# An antibody Fv against the Flexistipes iron-sulfur subunit

A lone phenylalanine is the only aromatic residue in this binding site, set among aliphatic side chains and flanked by polar loops. The target is the ubiquinol-cytochrome c reductase iron-sulfur subunit from Flexistipes, or possibly one domain of it.

Target sequence: MDNNINVLSIKCTHLGCTLNVAGDIFKCPCHGSEFKLNGEVIKGPASRDLKEIDFKIENNKIIIYL

Starting heavy and light variable domains: VH: QVQLVQSGAEVKKPGASVKLSCKASGFSFKYLALSWVRQAPGQGLEWMGEIDVDDDKPNYAQKFQGRVTITADTSTSTAYMELSSLRSEDTAVYYCARDPTVYRLGDVAIYFNAFSSWGQGTLVTVSS VL: DIQMTQSPSSLSASVGDKVTITCHASQGIKMRLAWYQQKPGKAPKPLIYAGILLDSGVPSRFSGGGSGADYTLTISSLQPEDFATYYCQQDRRSSWTFGQGTKVEIK

Modelled complex:
Amino acid sequence: MDNNINVLSIKCTHLGCTLNVAGDIFKCPCHGSEFKLNGEVIKGPASRDLKEIDFKIENNKIIIYL
Amino acid sequence: QVQLVQSGAEVKKPGASVKLSCKASGFSFKYLALSWVRQAPGQGLEWMGEIDVDDDKPNYAQKFQGRVTITADTSTSTAYMELSSLRSEDTAVYYCARDPTVYRLGDVAIYFNAFSSWGQGTLVTVSS
Amino acid sequence: DIQMTQSPSSLSASVGDKVTITCHASQGIKMRLAWYQQKPGKAPKPLIYAGILLDSGVPSRFSGGGSGADYTLTISSLQPEDFATYYCQQDRRSSWTFGQGTKVEIK
Repeated sequence: MDNNINVLSIKCTHLGCTLNVAGDIFKCPCHGSEFKLNGEVIKGPASRDLKEIDFKIENNKIIIYL
Repeated sequence: QVQLVQSGAEVKKPGASVKLSCKASGFSFKYLALSWVRQAPGQGLEWMGEIDVDDDKPNYAQKFQGRVTITADTSTSTAYMELSSLRSEDTAVYYCARDPTVYRLGDVAIYFNAFSSWGQGTLVTVSS
Repeated sequence: DIQMTQSPSSLSASVGDKVTITCHASQGIKMRLAWYQQKPGKAPKPLIYAGILLDSGVPSRFSGGGSGADYTLTISSLQPEDFATYYCQQDRRSSWTFGQGTKVEIK
């Protein structure tokens, strides 16, 4: 089974607060939203998964397209 | 802090089974995958299998298919690994390890199936 | 399964030396490679993800490189606490296979 690297924005999909890593989840310090480490929303007020960010791996670098 | 605490050392005879436990603390257990990795004396690391706790779906290395059973109990935040038909070459330290992990870089995180946290290891000795 | 082959199996070095360890995958793994450090009697500890990204708290003397099927771990100036065994591990495709390890010893 192939597993792919994902690059995720860690801005909360509620109001854009930067998420904290809390062990095995992302947790929003502003209003308490929670997300799995794969980006899936698990607790509101956020209602959408984290944004996936395009990236490329080249010449010993990860290039992230913001 | 994220901690994985494993059950104690075991001494077994060939042909027996062993069931090891790995208790997670400081985690939202149901969102983890937990792997079992063993290391024979003086040898390298060997991945045995994992369980995706949310799906309750194990995945086993081909070498151990049919001998290994990995389970999880969300009520106790504990994963188990049972290895049957033990042989002397199964003498090893058995580790549990969590995945996935993320690498934070500013306002982004990069998601991996790498082992960010490991239990302390459990020695299983198989001897006649 | 993707086989991972490390070289050398062991090496002796002095404090301050530059150390390079290589890891060869049996097929390309698109930078899906982690490096771990293991000291005797301890569980492995992550150093590098995605072939190049240092885990939090890992000193900058550690660096990763490579692409395709061939990867390196470099310690630019070896310190006393770096004497350990180092493992690569691919996370491109399960089973999540490891290299056989490289033991770094004091000269």

All structures here are models, and every effect on binding comes from calculation rather than experiment. Numbering runs sequentially along each chain, without an antibody numbering scheme. Binder residues are marked heavy or light, and residues without a chain label belong to the target.

In the starting model, heavy CDR3 pairs backbone to backbone with N6, L8 and I10 and rests against the phenylalanine, F26. Heavy CDR1 meets D24, while the light chain covers the target's N-terminus and the patch around I62. Each mutant is compared with the reference, the best design up to that point.

## The D24 loop and the I62 patch

Heavy S28N lengthens a CDR1 residue that makes a backbone hydrogen bond with D24. The mutant is level with the reference in silico and is set aside. The asparagine bonds to the backbone of A22 instead, and heavy R98 gains a salt bridge to D24, while some packing on I5 and N3 disappears. These shifts may cancel.

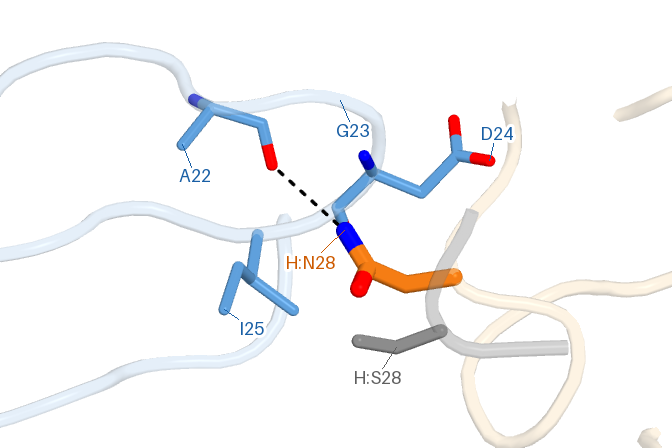
Heavy S28N beside target A22, G23, D24 and I25, with the old side chain gray, the new one orange and target residues blue, as in all close-ups. These views use one predicted model apiece and draw its polar contacts as dashes; the text follows the consensus of the predictions, so the two can differ.

Light A50G removes a CDR2 methyl group that grazes I5 and I62. No gain or loss is predicted, so alanine stays. Glycine still brushes I62, and some packing on I5 and N3 is lost elsewhere. The methyl probably covers too little surface to matter.

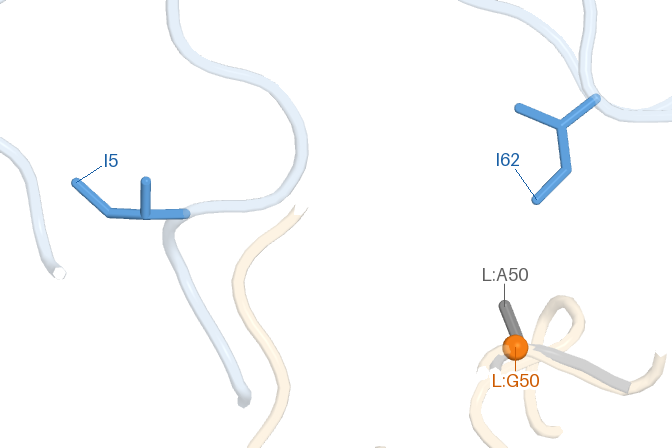
Light A50G with target I5 and I62.

Heavy F29Y adds a hydroxyl to a CDR1 ring that only skims D24. The computed result is a tie, and the reference stands. Tyrosine is just as peripheral, and a new backbone hydrogen bond between heavy Y31 and D24 brings no evident benefit.

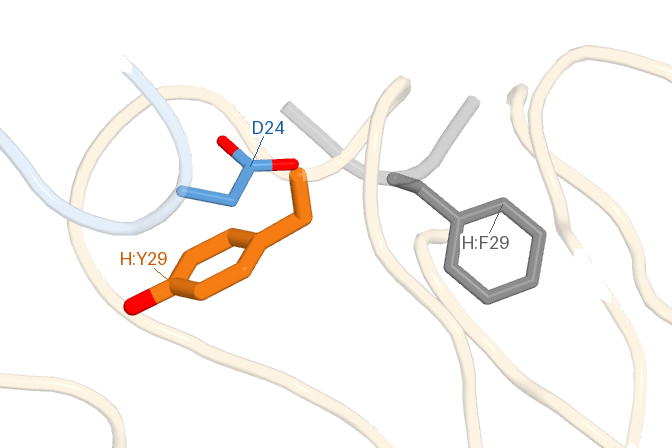
Heavy F29Y with target D24.

Light L53R puts a long, charged side chain in place of a CDR2 leucine that lies against I62. The predicted loss is large, and the change is rejected. The mutant cannot be placed reliably on the target, so its contacts are unknown. A plausible reason is that a guanidinium group is costly to bury against a nonpolar patch.

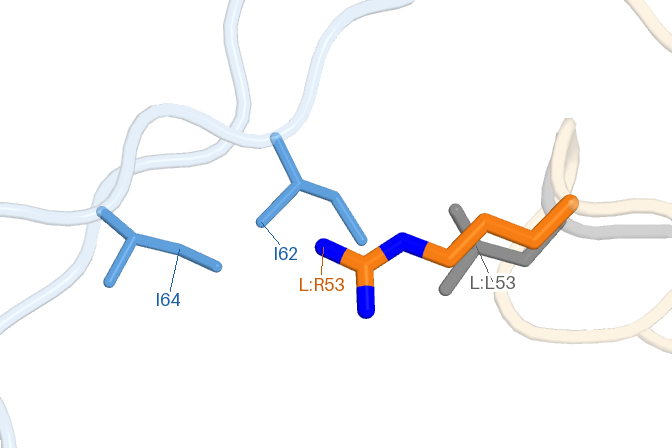
Light L53R laid onto the reference pose, with target I62 and I64.

## Light CDR3 and the target's N-terminus

Light R92Y replaces an arginine that forms a salt bridge with D2 and pairs its backbone with N3. The mutant performs about like the reference in silico and is not kept. Tyrosine makes only glancing contact with N3 and N4. Light R93 also loses its bridge to D2 and heavy N113 its hold on N3, while heavy R98 gains a bridge to D24. The charge pairs at D2 appear dispensable here.

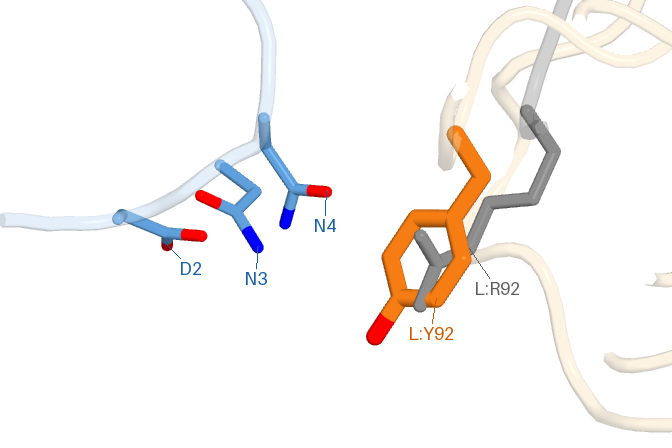
Light R92Y with target D2, N3 and N4.

Next door, light D91S alters an aspartate that is scarcely in contact with N3. This mutant outperforms the reference in silico and takes its place. The serine makes a backbone hydrogen bond with N4, and heavy N113 trades its N3 contacts for backbone pairing with N4. Heavy Y31 gains a bond to D24, and heavy I110 loses packing on V7. Removing a negative charge that has no salt-bridge partner on the target may let the N-terminal segment settle more favorably.

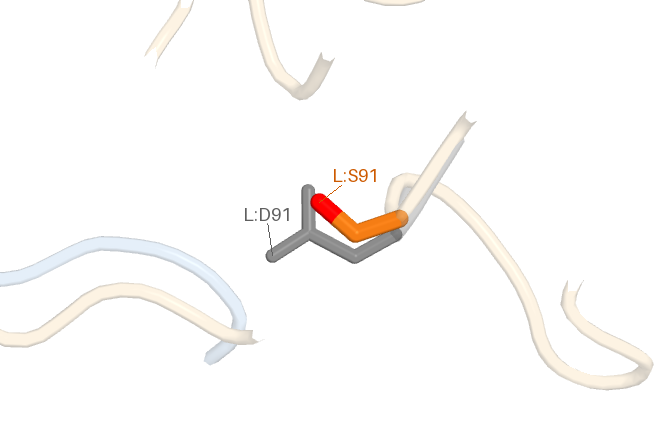
Light D91S, with no target residue near enough to be drawn.

## The light chain over I57 and I62

Light I52L moves the branch point of a CDR2 side chain that covers N60, K61 and I62. Predicted binding holds steady, and isoleucine is retained. Leucine covers the same residues, which suggests that either aliphatic shape serves.

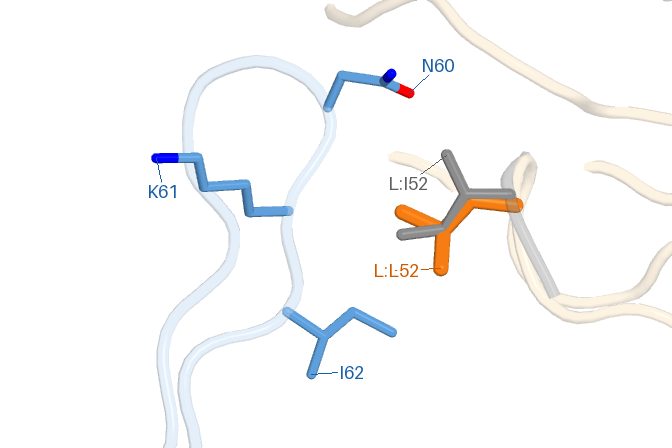
Light I52L with target N60, K61 and I62.

Light M31I exchanges a flexible CDR1 methionine resting on I57 for a branched residue. The change is neutral in silico and is not carried forward. Isoleucine reaches I5 and I62 as well as I57, while heavy S28 loses its hydrogen bond to D24. Wider hydrophobic contact does not by itself ensure a predicted gain.

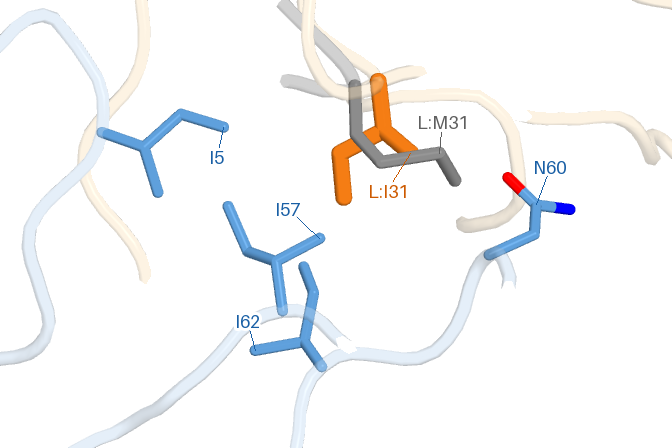
Light M31I with target I5, I57, N60 and I62.

## Heavy CDR3 along the target strand

Heavy R104P introduces proline where an arginine leans on I10. The result is a predicted gain, and this mutant becomes the reference. Proline touches I10 and V21 only lightly, but heavy A109 now packs against I10 and heavy R98 bonds to the backbone of G23. Heavy D107 loses a salt bridge to K11. Because proline restricts backbone rotation, it may help hold the long loop in a shape that fits the target.

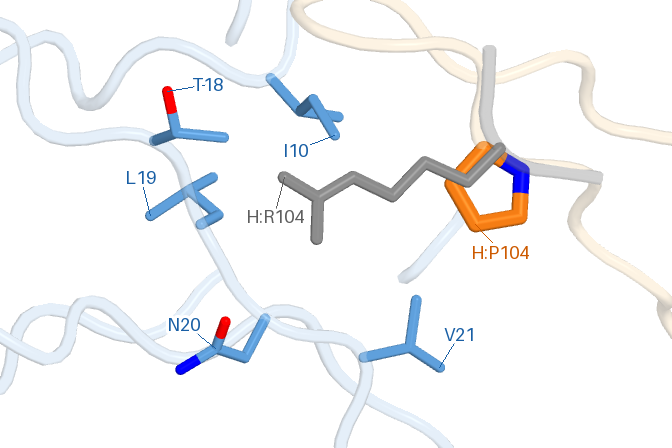
Heavy R104P with target I10, T18, L19, N20 and V21.

Heavy Y111V shrinks a residue that pairs its backbone with N6 and lays its side chain over N6, L37 and N38. The mutant matches the reference in silico, and tyrosine remains. Valine keeps the backbone bond but gives up the packing. Its beta-branched side chain favors strand geometry, which may make up for the missing ring.

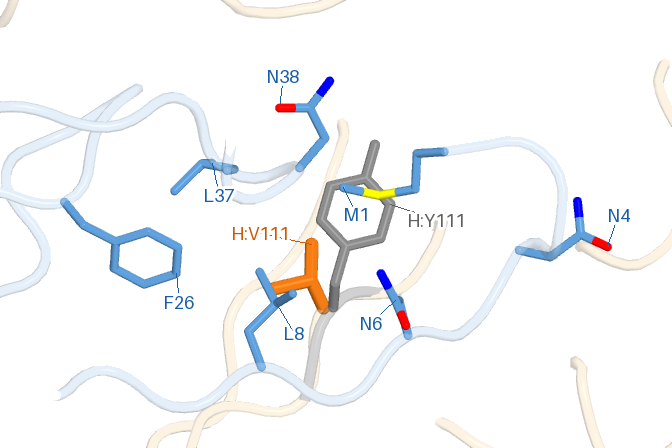
Heavy Y111V with target M1, N4, N6, L8, F26, L37 and N38.

Heavy N113R lengthens a residue that, in the current reference, has only faint contact with N3 and N4. It outperforms in silico and joins light D91S and heavy R104P in the reference. The arginine pairs its backbone with N4 and packs against it, and light R32 gains a salt bridge to D2. The long side chain probably helps seat the N-terminal segment, though it forms no salt bridge to the target itself.

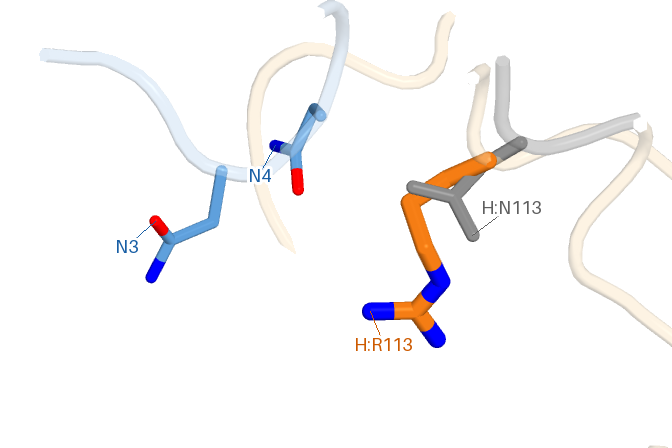
Heavy N113R with target N3 and N4.

## The light chain around N4 and I5

Light W96Y reduces the size of a CDR3 aromatic that just reaches N4. A predicted loss follows, so tryptophan is kept. Tyrosine touches N4 just as lightly, and light R92 loses its salt bridge to D2. That is a doubtful explanation, since light R92Y gave up the same bridge without cost in an earlier background. The larger ring may instead support the neighboring loops.

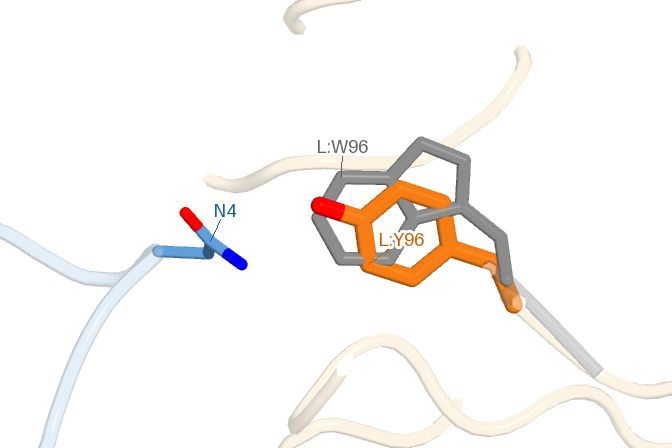
Light W96Y with target N4.

Light K30V removes the charge from a CDR1 residue at the fringe of I5. The calculation finds little difference, and the reference is unchanged. Valine is equally marginal, so this position seems to contribute little.

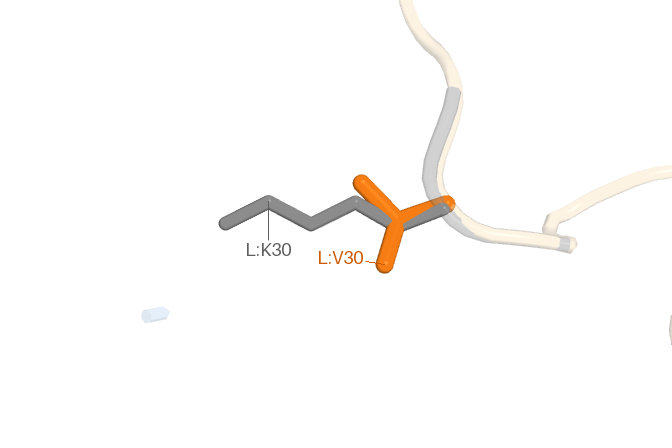
Light K30V, with no target residue within drawing range.

Light R32L replaces a CDR1 arginine that bridges to D2 and lies against I5. The mutant ties in silico and is passed over. Leucine packs on N4 and I5, and heavy Y111 loses its packing on N6. Nonpolar contact may compensate for the lost charge pair.

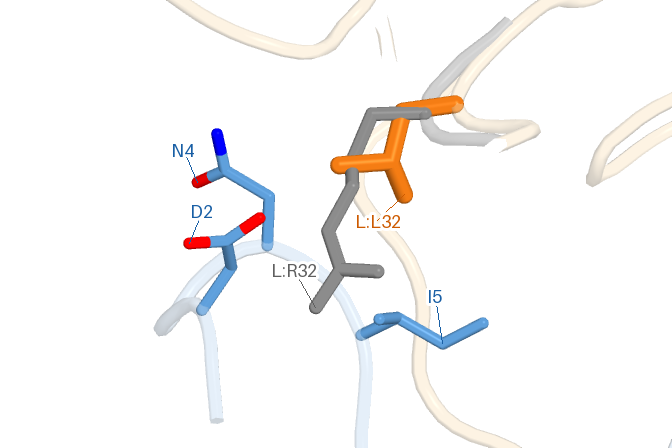
Light R32L with target D2, N4 and I5.

## The two ends of the paired strand

Heavy Y111M revisits the tyrosine that pairs with N6 and covers N6, L37 and N38. This mutant underperforms in silico and is dropped. Methionine preserves the backbone bond and packs on F26 and L37. Light M31 gains contact with N60, while heavy I110 loses contact with I62. Since valine was tolerated, the missing ring is unlikely to be the whole cause. A flexible side chain reaching toward F26 may unsettle the strand.

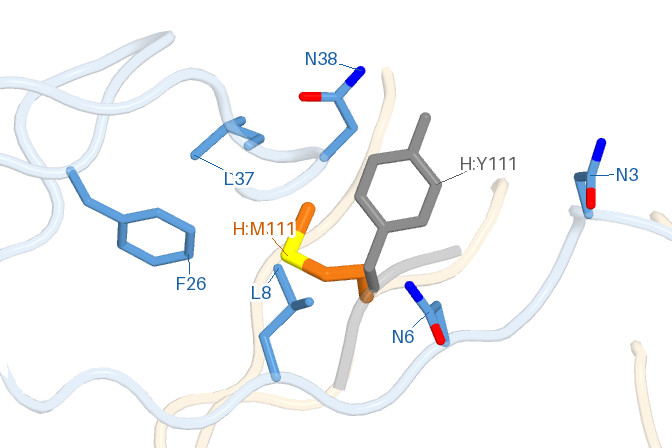
Heavy Y111M with target N3, N6, L8, F26, L37 and N38.

Heavy D107L makes a nonpolar residue of an aspartate that pairs its backbone with I10, lies against K11 and hydrogen-bonds to T18. The predicted effect is neutral, and aspartate stays. Leucine retains only the backbone bond, while heavy V108 gains packing on L8. The main chain seems to matter more here than the side chain.

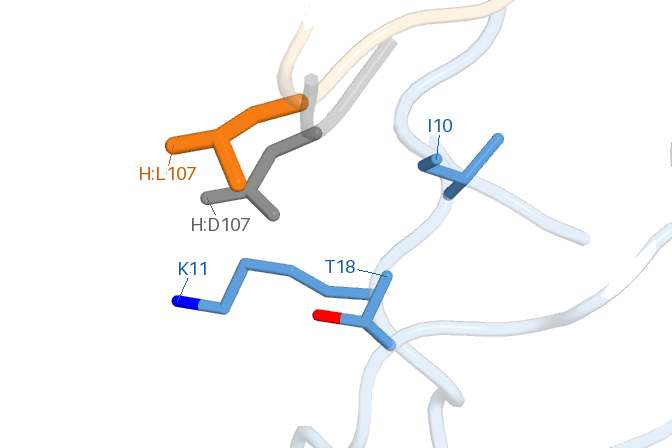
Heavy D107L with target I10, K11 and T18.

## The whole interface

The best design carries light D91S, heavy R104P and heavy N113R. Together they give a large predicted gain over the start, with a confidently modelled interface.

Final sequences: VH: QVQLVQSGAEVKKPGASVKLSCKASGFSFKYLALSWVRQAPGQGLEWMGEIDVDDDKPNYAQKFQGRVTITADTSTSTAYMELSSLRSEDTAVYYCARDPTVYPLGDVAIYFRAFSSWGQGTLVTVSS VL: DIQMTQSPSSLSASVGDKVTITCHASQGIKMRLAWYQQKPGKAPKPLIYAGILLDSGVPSRFSGGGSGADYTLTISSLQPEDFATYYCQQSRRSSWTFGQGTKVEIK

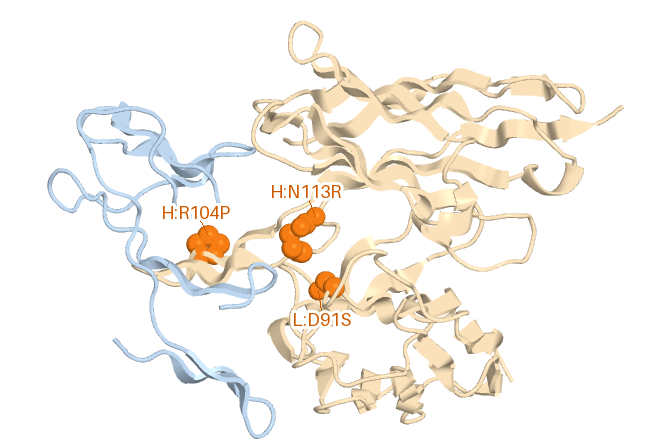
The final complex, with the target pale blue, the binder pale orange and side chains that differ from the start as orange spheres.

The predictions favor a heavy CDR3 that pairs along the target's backbone, with heavy 107, 109, 111 and 113 meeting I10, L8, N6 and N4. Proline is preferred to arginine at heavy 104, and arginine to asparagine at heavy 113. Heavy 111 accepts tyrosine or valine. Heavy V102 and A109 cover F26, and heavy CDR1 and D54 meet D24 and K36, although most of these residues were never varied.

On the light chain, the predictions favor a small, uncharged serine at 91, tryptophan at 96, and nonpolar side chains at 31, 52 and 53 by the I57 and I62 patch. Individual salt bridges to D2 look negotiable. The choices to avoid are arginine at light 53 above all, then aspartate at light 91, tyrosine at light 96 and methionine at heavy 111.